# An antibody Fv against a bacterial STAS domain

The starting design was an antibody Fv that lay across a largely helical face of a bacterial STAS domain-containing protein. Every structure and binding effect described here was computed, and none was measured.

Target: MGHFQVDIQFADDVAIFKTSGYINDLGGEKIEKQCEDVLREGYRKVIINLSDSPIINSIGISILIGIVDRINKAEGNVFFTNVTNSNSRVFDFMGLSKYAPIFRTVEDAVRHVSGQA

Starting design: VH: EVQLQESGPSLVKPSQTLSLTCSVTGDALALILLSWIRKFPGNKLEYMGYILEDGSTNYHPSLKSRISITRDTSKNQHYLQLSSVTTEDTATYYCANNFGLYWGEGTLVTVSA VL: DIVLTQSPATLSVTPGDSVSLSCRASQSVYIRLHWYQQKSHESPRLLIKYVSTLQSGIPSRFSGSGSGTDFTLSINSVETEDFGMYFCQQIYSKTITFGGGTKLEIK

The predicted pose of the binder on its target:
Amino acid sequence: MGHFQVDIQFADDVAIFKTSGYINDLGGEKIEKQCEDVLREGYRKVIINLSDSPIINSIGISILIGIVDRINKAEGNVFFTNVTNSNSRVFDFMGLSKYAPIFRTVEDAVRHVSGQA
Amino acid sequence: EVQLQESGPSLVKPSQTLSLTCSVTGDALALILLSWIRKFPGNKLEYMGYILEDGSTNYHPSLKSRISITRDTSKNQHYLQLSSVTTEDTATYYCANNFGLYWGEGTLVTVSA
Amino acid sequence: DIVLTQSPATLSVTPGDSVSLSCRASQSVYIRLHWYQQKSHESPRLLIKYVSTLQSGIPSRFSGSGSGTDFTLSINSVETEDFGMYFCQQIYSKTITFGGGTKLEIK
């Protein structure tokens, strides 16, 4: 309990992150470091599954915005999944959802990404 | 529409406590990462600190012994208290949210005997 | 503290000129750098977040670039409404800091 984790799975050219724990400055920084790693390995499509991270503070969200911007500038895409209704409203307010779509499930996000030209 | 507005005294005597209020109107989500920022004569900006949604605070180290940022979510307000002021605390004080997404109009506070 | 050094301190230009304003950080702040504009008698306003993302409502003649320690705000074809102070801000450290500012003034 109390310790933040990022588990990474890969599906074809997509990196799928599952975070567990509180996304604050420390959690956000761990996600950011993992994103740098997968970008370095050539991945440009990232799905972030938030099913085990229902609590996110505004510092964490500002870090997520930075991650999305970084990947978008590298000609990639970021997608969020399993976002609570409360967090979705905060994402909209802070402008995150304008930068990255939100899907209900990882399966939906993978389907969307697989359908892209 | 989000609006932030500072209120409080414009003149404070040395050694007293400066107390300011920020009132936030508009979207309640504007109450994220509530901050105080000041601008000194000479156009130097200092980020004094912030209070998060969970009530935790972070303060500039040079102010940590004198500063308190608190909030009252039922009133959509957050507060600055800066104790033991000197003339070097003379500045325009701004409230802000989300690092500076929205800023108040600012209030000039002069510290003078 | 992470020190942000802005140069030049003052930049005098004629409307229509294109300009670049520099912000240098004392250590890497990655992409966690914002730019603000403050006109006379106004509060600061956010121009660019995370180095290069324009805030909603900001004209496209503004752009930002850089990473790590060296950052640039560019204004293509300065308009008379653009004169004022420009500040960079880093949000990488918990101790958030601003640069000293660049004054953009009419020549």

Numbering is sequential along each chain. Binder residues are marked VH or VL, and unmarked residues belong to the target.

VH covered two patches, one around Ser58 and Ile59 and another around Val90 and Phe93. VL lay along the helix carrying Ser62, Ile65 and Asp69, and formed salt bridges to Asp25 and Glu32. Each round altered the best design so far, called the parent.

## CDR-H3 and the neighbouring loops

Round 1 combined VH p.Ile32Leu + p.Asn98Tyr + p.Tyr102Phe with VL p.Tyr50Phe. VH Ile32 had grazed Ser58 and Phe93, VH Asn98 had grazed Met94, and VH Tyr102 had no stable partner. VL Tyr50 had hydrogen-bonded to the Ser62 backbone and packed along that helix.

Predicted binding improved, and this became the parent. VH Tyr98 lay against Ser58 and Ile59, VL Phe50 kept Ile65, and VH Phe99 traded Ile59 for Ser58, Ile61 and Met94. Better nonpolar packing may have outweighed the lost hydrogen bond, though no single change could be credited.

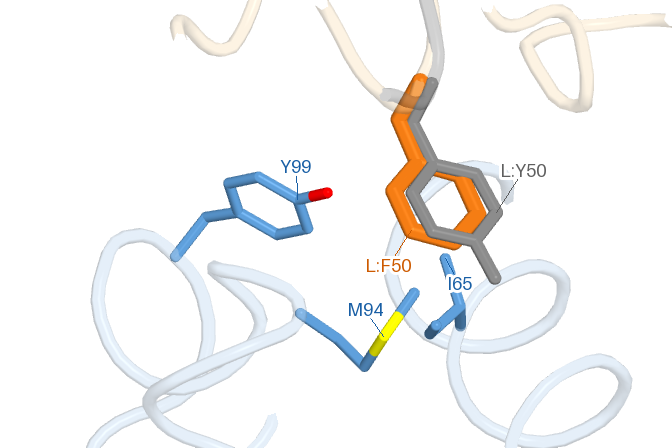
VL p.Tyr50Phe near Ile65, Met94 and Tyr99, with the old binder overlaid on the new pose (old side chain gray, new orange, target blue). The close-ups each come from a single predicted structure, whose polar contacts are dashed; the description keeps to bonds found in a majority of the models.

Round 2 combined VH p.Leu33Val + p.Asp54Gly + p.Phe99Pro with VL p.Lys94Gln. VH Leu33 had rested on Ser58, VH Asp54 had brushed Tyr22, VH Phe99 had covered Ser58, Ile61 and Met94, and VL Lys94 had paired with Asp25. The set appeared strongly unfavorable to predicted binding. No reliable pose emerged, perhaps because an aromatic anchor and a salt bridge disappeared together.

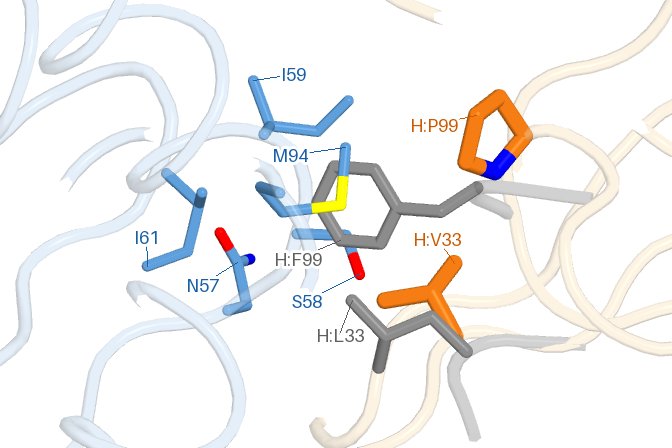
VH p.Phe99Pro + p.Leu33Val overlaid near Ser58, Ile59, Ile61 and Met94.

Round 3 tested VL p.Arg32Leu, where the arginine only skimmed Ile63 in this parent. The variant was predicted to bind far worse and could not be placed with confidence. So faint a contact did not explain this, but the starting design's salt bridge to Glu32 suggested that positive charge mattered here.

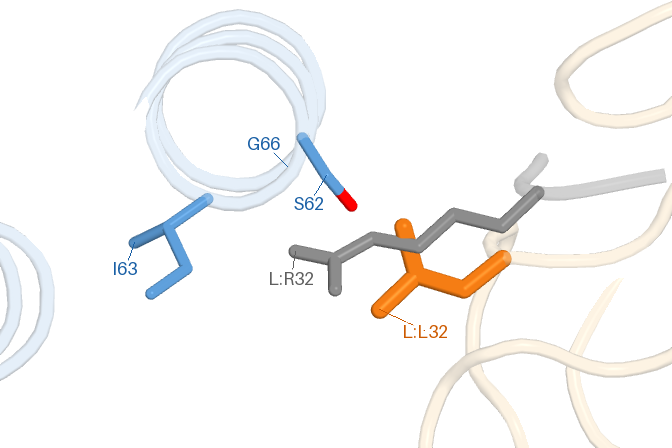
VL p.Arg32Leu beside Ser62, Ile63 and Gly66.

## The VH loops facing Ser58 and Val90

Round 4 introduced VH p.Glu53Trp at a glutamate in marginal contact with Tyr22. The modelled interaction suffered, and the pose became uncertain. The glutamate had hydrogen-bonded to Ser58 in the starting design, so a bulky indole probably fitted this polar site poorly.

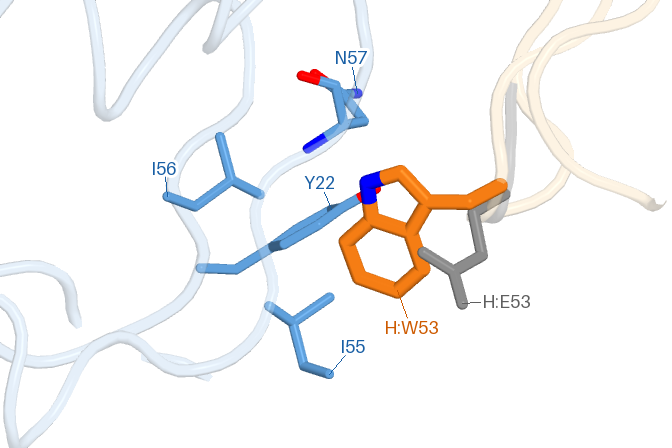
VH p.Glu53Trp overlaid near Tyr22, Ile56 and Asn57.

In round 5, VH p.Phe99Arg replaced the ring lying on Ser58, Ile61 and Met94. Predicted binding worsened sharply, with no dependable pose. Burying a charge against this mostly nonpolar surface was the likely cost.

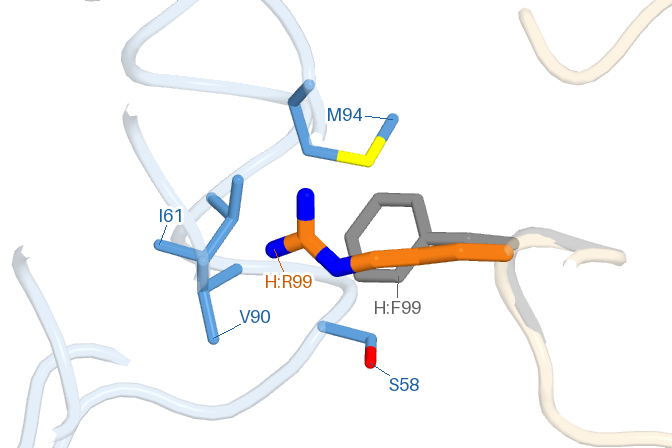
VH p.Phe99Arg overlaid near Ser58, Ile61, Val90 and Met94.

Round 6 made VH p.Leu31Asp, at a leucine with no lasting target contact. The change seemed unfavorable to computed binding and left the placement unresolved. Contacts offered no explanation, though a carboxylate might have disturbed the loop or suited nearby Val90 poorly.

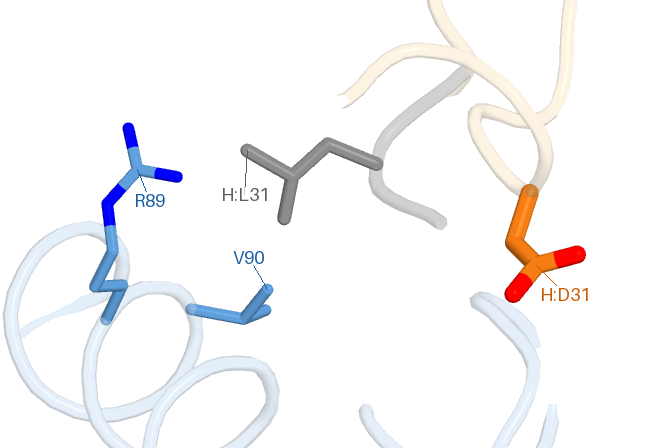
VH p.Leu31Asp overlaid near Arg89 and Val90.

In round 7, VH p.Leu33Gly removed a side chain that rested on Ser58. The variant was predicted to bind far better and became the parent. The VH Gly33 backbone hydrogen-bonded to Ser58, VH Glu53 packed against that serine, and VH Asp54 bonded to Tyr22. The leucine had probably obstructed a close approach of the main chain.

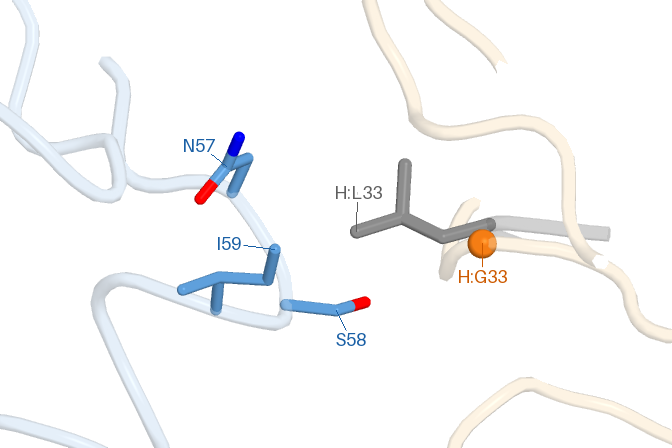
VH p.Leu33Gly beside Asn57, Ser58 and Ile59.

## Across the VH and VL surfaces

Round 8 combined VH p.Leu29Phe + p.Leu52Lys + p.Leu101Tyr with VL p.Arg32Tyr. VH Leu29 had touched Val90 and Phe93, VH Leu52 had touched Ile59, and VH Leu101 had touched Phe93 and Met94. VL Arg32 had paired with Glu32 and leaned on Ile63. The predicted interaction suffered greatly, and no trustworthy pose remained. The loss of the arginine and a lysine facing Ile59 were both plausible causes.

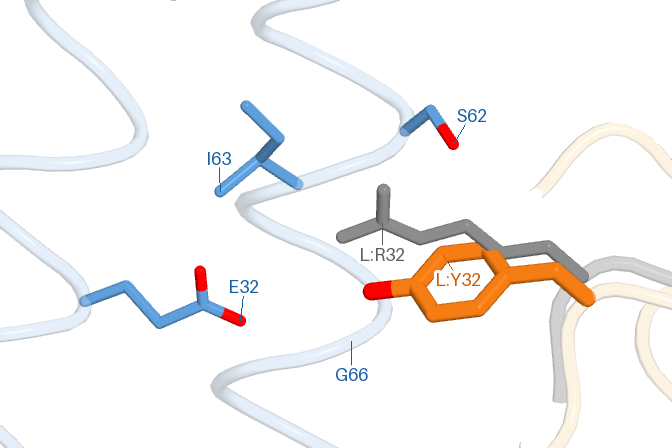
VL p.Arg32Tyr overlaid near Glu32, Ser62 and Ile63.

Round 9 tested VL p.Tyr92Lys, at a tyrosine that made no persistent target contact. Predicted binding improved, and the change was carried forward. The lysine had no steady partner either, but the pose shifted. VH Val2 reached Phe93, while VL Tyr30 packed on Glu32 and hydrogen-bonded to Glu36. Some VH contacts with Val90, Tyr22 and Ser58 were lost. The benefit seemed indirect, perhaps through loop shape or attraction to the acidic patch.

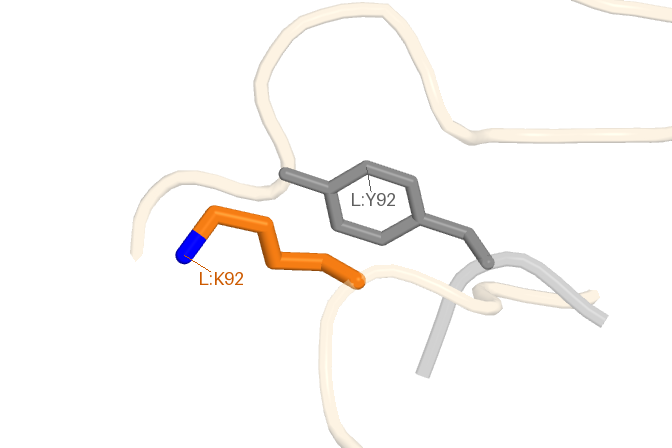
VL p.Tyr92Lys, with no target residue close enough to draw.

Round 10 introduced VH p.Asn97Tyr where the asparagine had grazed Met94. This appeared unfavorable to predicted binding. The tyrosine reached Phe93, but VL Phe50 lost Asp69, suggesting that the added bulk unsettled the fit elsewhere.

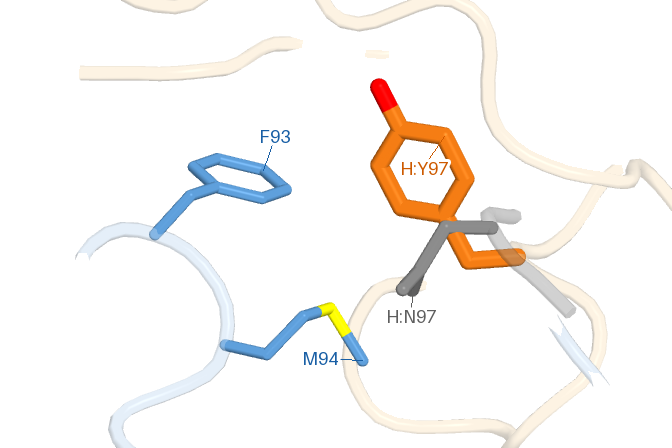
VH p.Asn97Tyr beside Phe93 and Met94.

Round 11 combined VH p.Leu52Phe + p.Tyr98Phe + p.Phe99Glu with VL p.Arg32Phe. VH Leu52 and VH Tyr98 had shared Ile59, with the tyrosine also on Ser58. VH Phe99 had covered Ser62, Ile65 and Met94, and VL Arg32 had bridged Glu29 and Glu32. The variant was expected to bind far worse and had no credible pose. Either a buried glutamate or the missing salt bridges could have been responsible, echoing rounds 5 and 3.

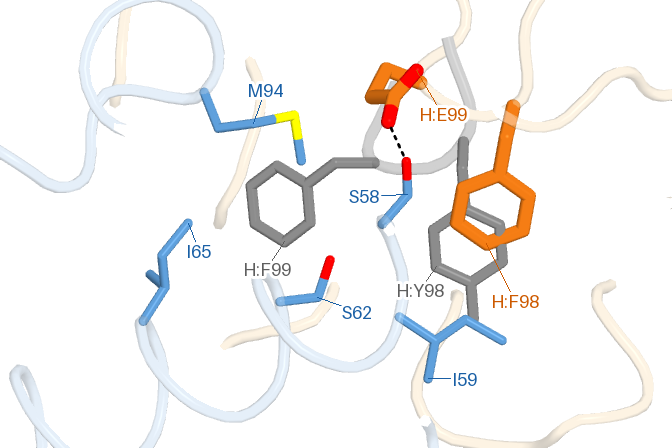
VH p.Phe99Glu + p.Tyr98Phe near Ser58, Ile59, Ile65 and Met94.

Round 12 combined VH p.Leu32Ser + p.Leu101Phe with VL p.Arg32Asp + p.Thr53Lys. VH Leu32 had packed against Phe93 and VH Leu101 against Met94. VL Arg32 had paired with Glu29 and Glu32, and VL Thr53 had hydrogen-bonded to Asp69 and Lys73.

The modelled interaction suffered. In a shifted pose, VH Phe101 covered Phe93 and Met94, but the other new residues barely reached the target, and VH Tyr50 and VH Tyr98 left Ile59. Charge repulsion at VL Asp32 may have contributed.

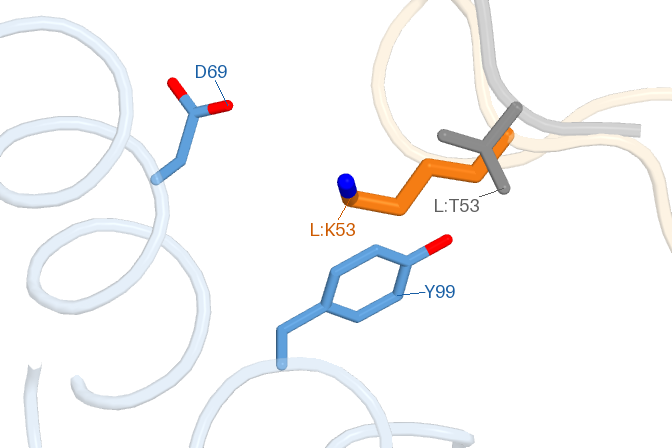
VL p.Thr53Lys near Asp69 and Tyr99, with the old binder overlaid on the new pose.

## The polar rim and the Met94 patch

In round 13, VL p.Tyr30Ser removed the ring that lay on Glu32 and bonded to Glu36. Predicted binding held about level, and the parent was retained. The serine kept neither contact, so these rim interactions were apparently worth little.

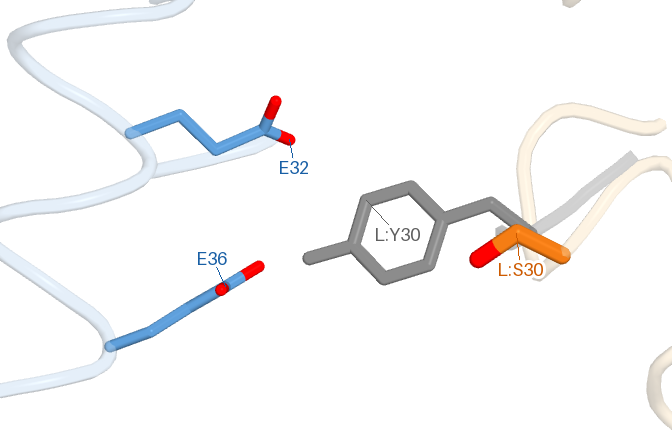
VL p.Tyr30Ser near Glu32 and Glu36.

Round 14 tested VH p.Asp54Leu, at an aspartate just brushing Tyr22. The change seemed unfavorable to computed binding. Leucine packed against Tyr22, but VL Tyr30 lost Glu32, and both VL Phe50 and VL Thr53 lost Asp69. The local gain may have tilted VL away.

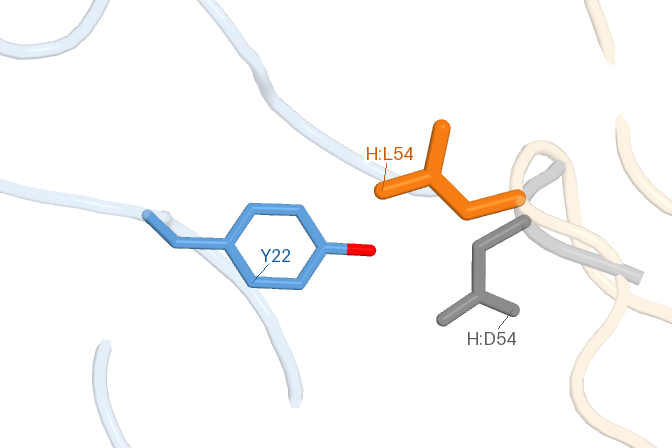
VH p.Asp54Leu beside Tyr22.

In round 15, VL p.Phe50Met replaced a residue whose ring spanned Ile65, Gly66 and Asp69 and whose backbone bonded to Lys73. The variant was predicted to bind worse. Methionine kept only Gly66 and Asp69, and VL Arg32 lost Glu29, although VH Phe99 regained Ser58 and Ile61. A flat ring probably covered this helix better than a flexible chain.

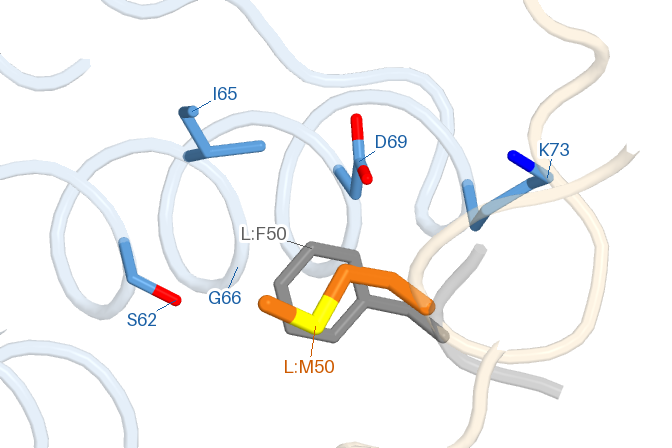
VL p.Phe50Met beside Ile65, Gly66, Asp69 and Lys73.

Round 16 combined VH p.Leu31Glu + p.Gly33Ala + p.Leu101Thr with VL p.Thr53Asn. VH Leu31 had touched Val90, VH Gly33 had bonded to Ser58, VH Leu101 had touched Met94, and VL Thr53 had bonded to Asp69 and Lys73. The predicted interaction suffered badly. All these contacts faded or vanished, and VL Phe50 lost Asp69 and Lys73. Alanine may have crowded Ser58, but its effect was not isolated.

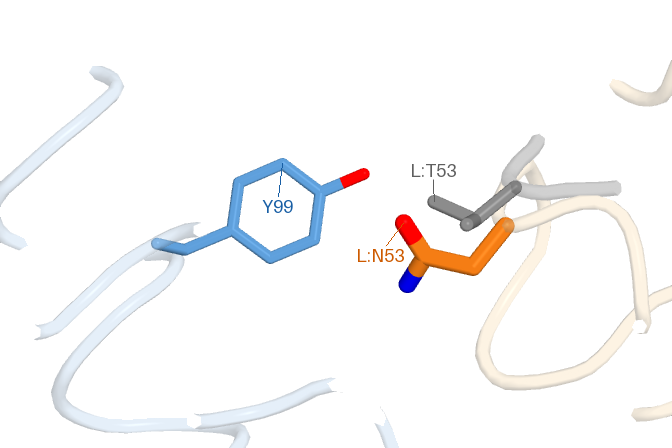
VL p.Thr53Asn near Tyr99, with the old binder overlaid on the new pose.

Round 17 made VH p.Leu101Trp, at the leucine resting on Met94. Predicted binding was roughly unchanged, and the parent stayed. Tryptophan kept Met94 and added Ile65, suggesting that the site had room for bulk without rewarding it.

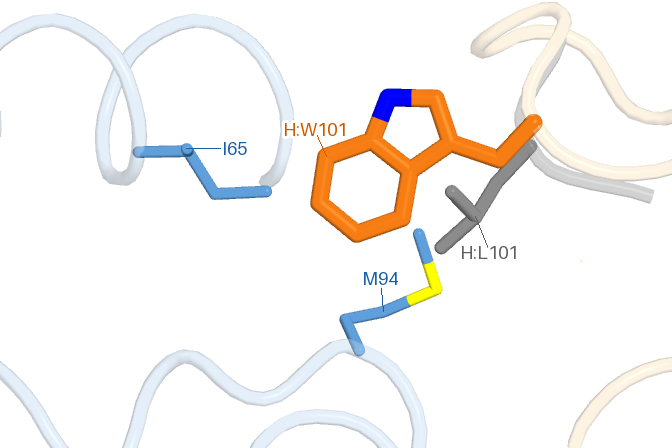
VH p.Leu101Trp beside Ile65 and Met94.

## The interface as a whole

The best design came from round 9. It carried VH p.Ile32Leu + p.Leu33Gly + p.Asn98Tyr + p.Tyr102Phe and VL p.Tyr50Phe + p.Tyr92Lys. It was predicted to bind far better than the start, with a confidently modelled interface.

Final design: VH: EVQLQESGPSLVKPSQTLSLTCSVTGDALALLGLSWIRKFPGNKLEYMGYILEDGSTNYHPSLKSRISITRDTSKNQHYLQLSSVTTEDTATYYCANYFGLFWGEGTLVTVSA VL: DIVLTQSPATLSVTPGDSVSLSCRASQSVYIRLHWYQQKSHESPRLLIKFVSTLQSGIPSRFSGSGSGTDFTLSINSVETEDFGMYFCQQIKSKTITFGGGTKLEIK

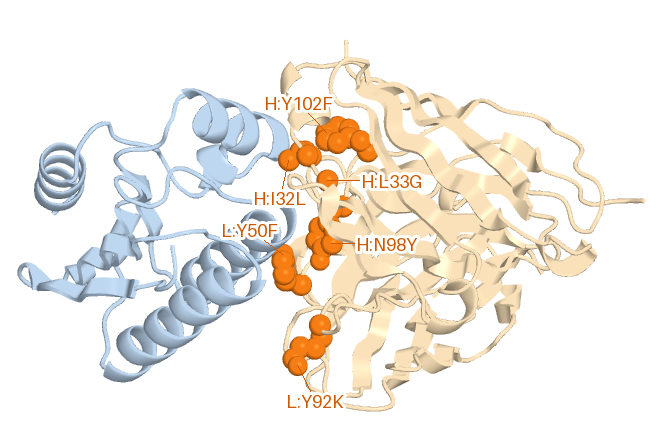
The final complex, with the target pale blue, the binder pale orange and side chains that differ from the start as orange spheres.

Around Ser58, the predictions favored glycine at VH 33 for a backbone hydrogen bond, with glutamate at VH 53 alongside. Over Ile65 and Met94 they favored phenylalanine at VH 99 and VL 50, and either leucine or tryptophan at VH 101. Nonpolar and aromatic VH side chains covered Ile59, Val90 and Phe93.

On the polar side, they favored arginine at VL 32 facing Glu29 and Glu32, and lysine at VL 92 without any steady contact. VL Thr53 met Asp69 and Lys73, and VL Lys94 met Asp25, although neither was tested alone.

The predictions argued against charge at VH 99, acids at VH 31, loss of VL Arg32, and large hydrophobic replacements at VH 53, 54 or 97. An added contact was not enough when the fit loosened elsewhere.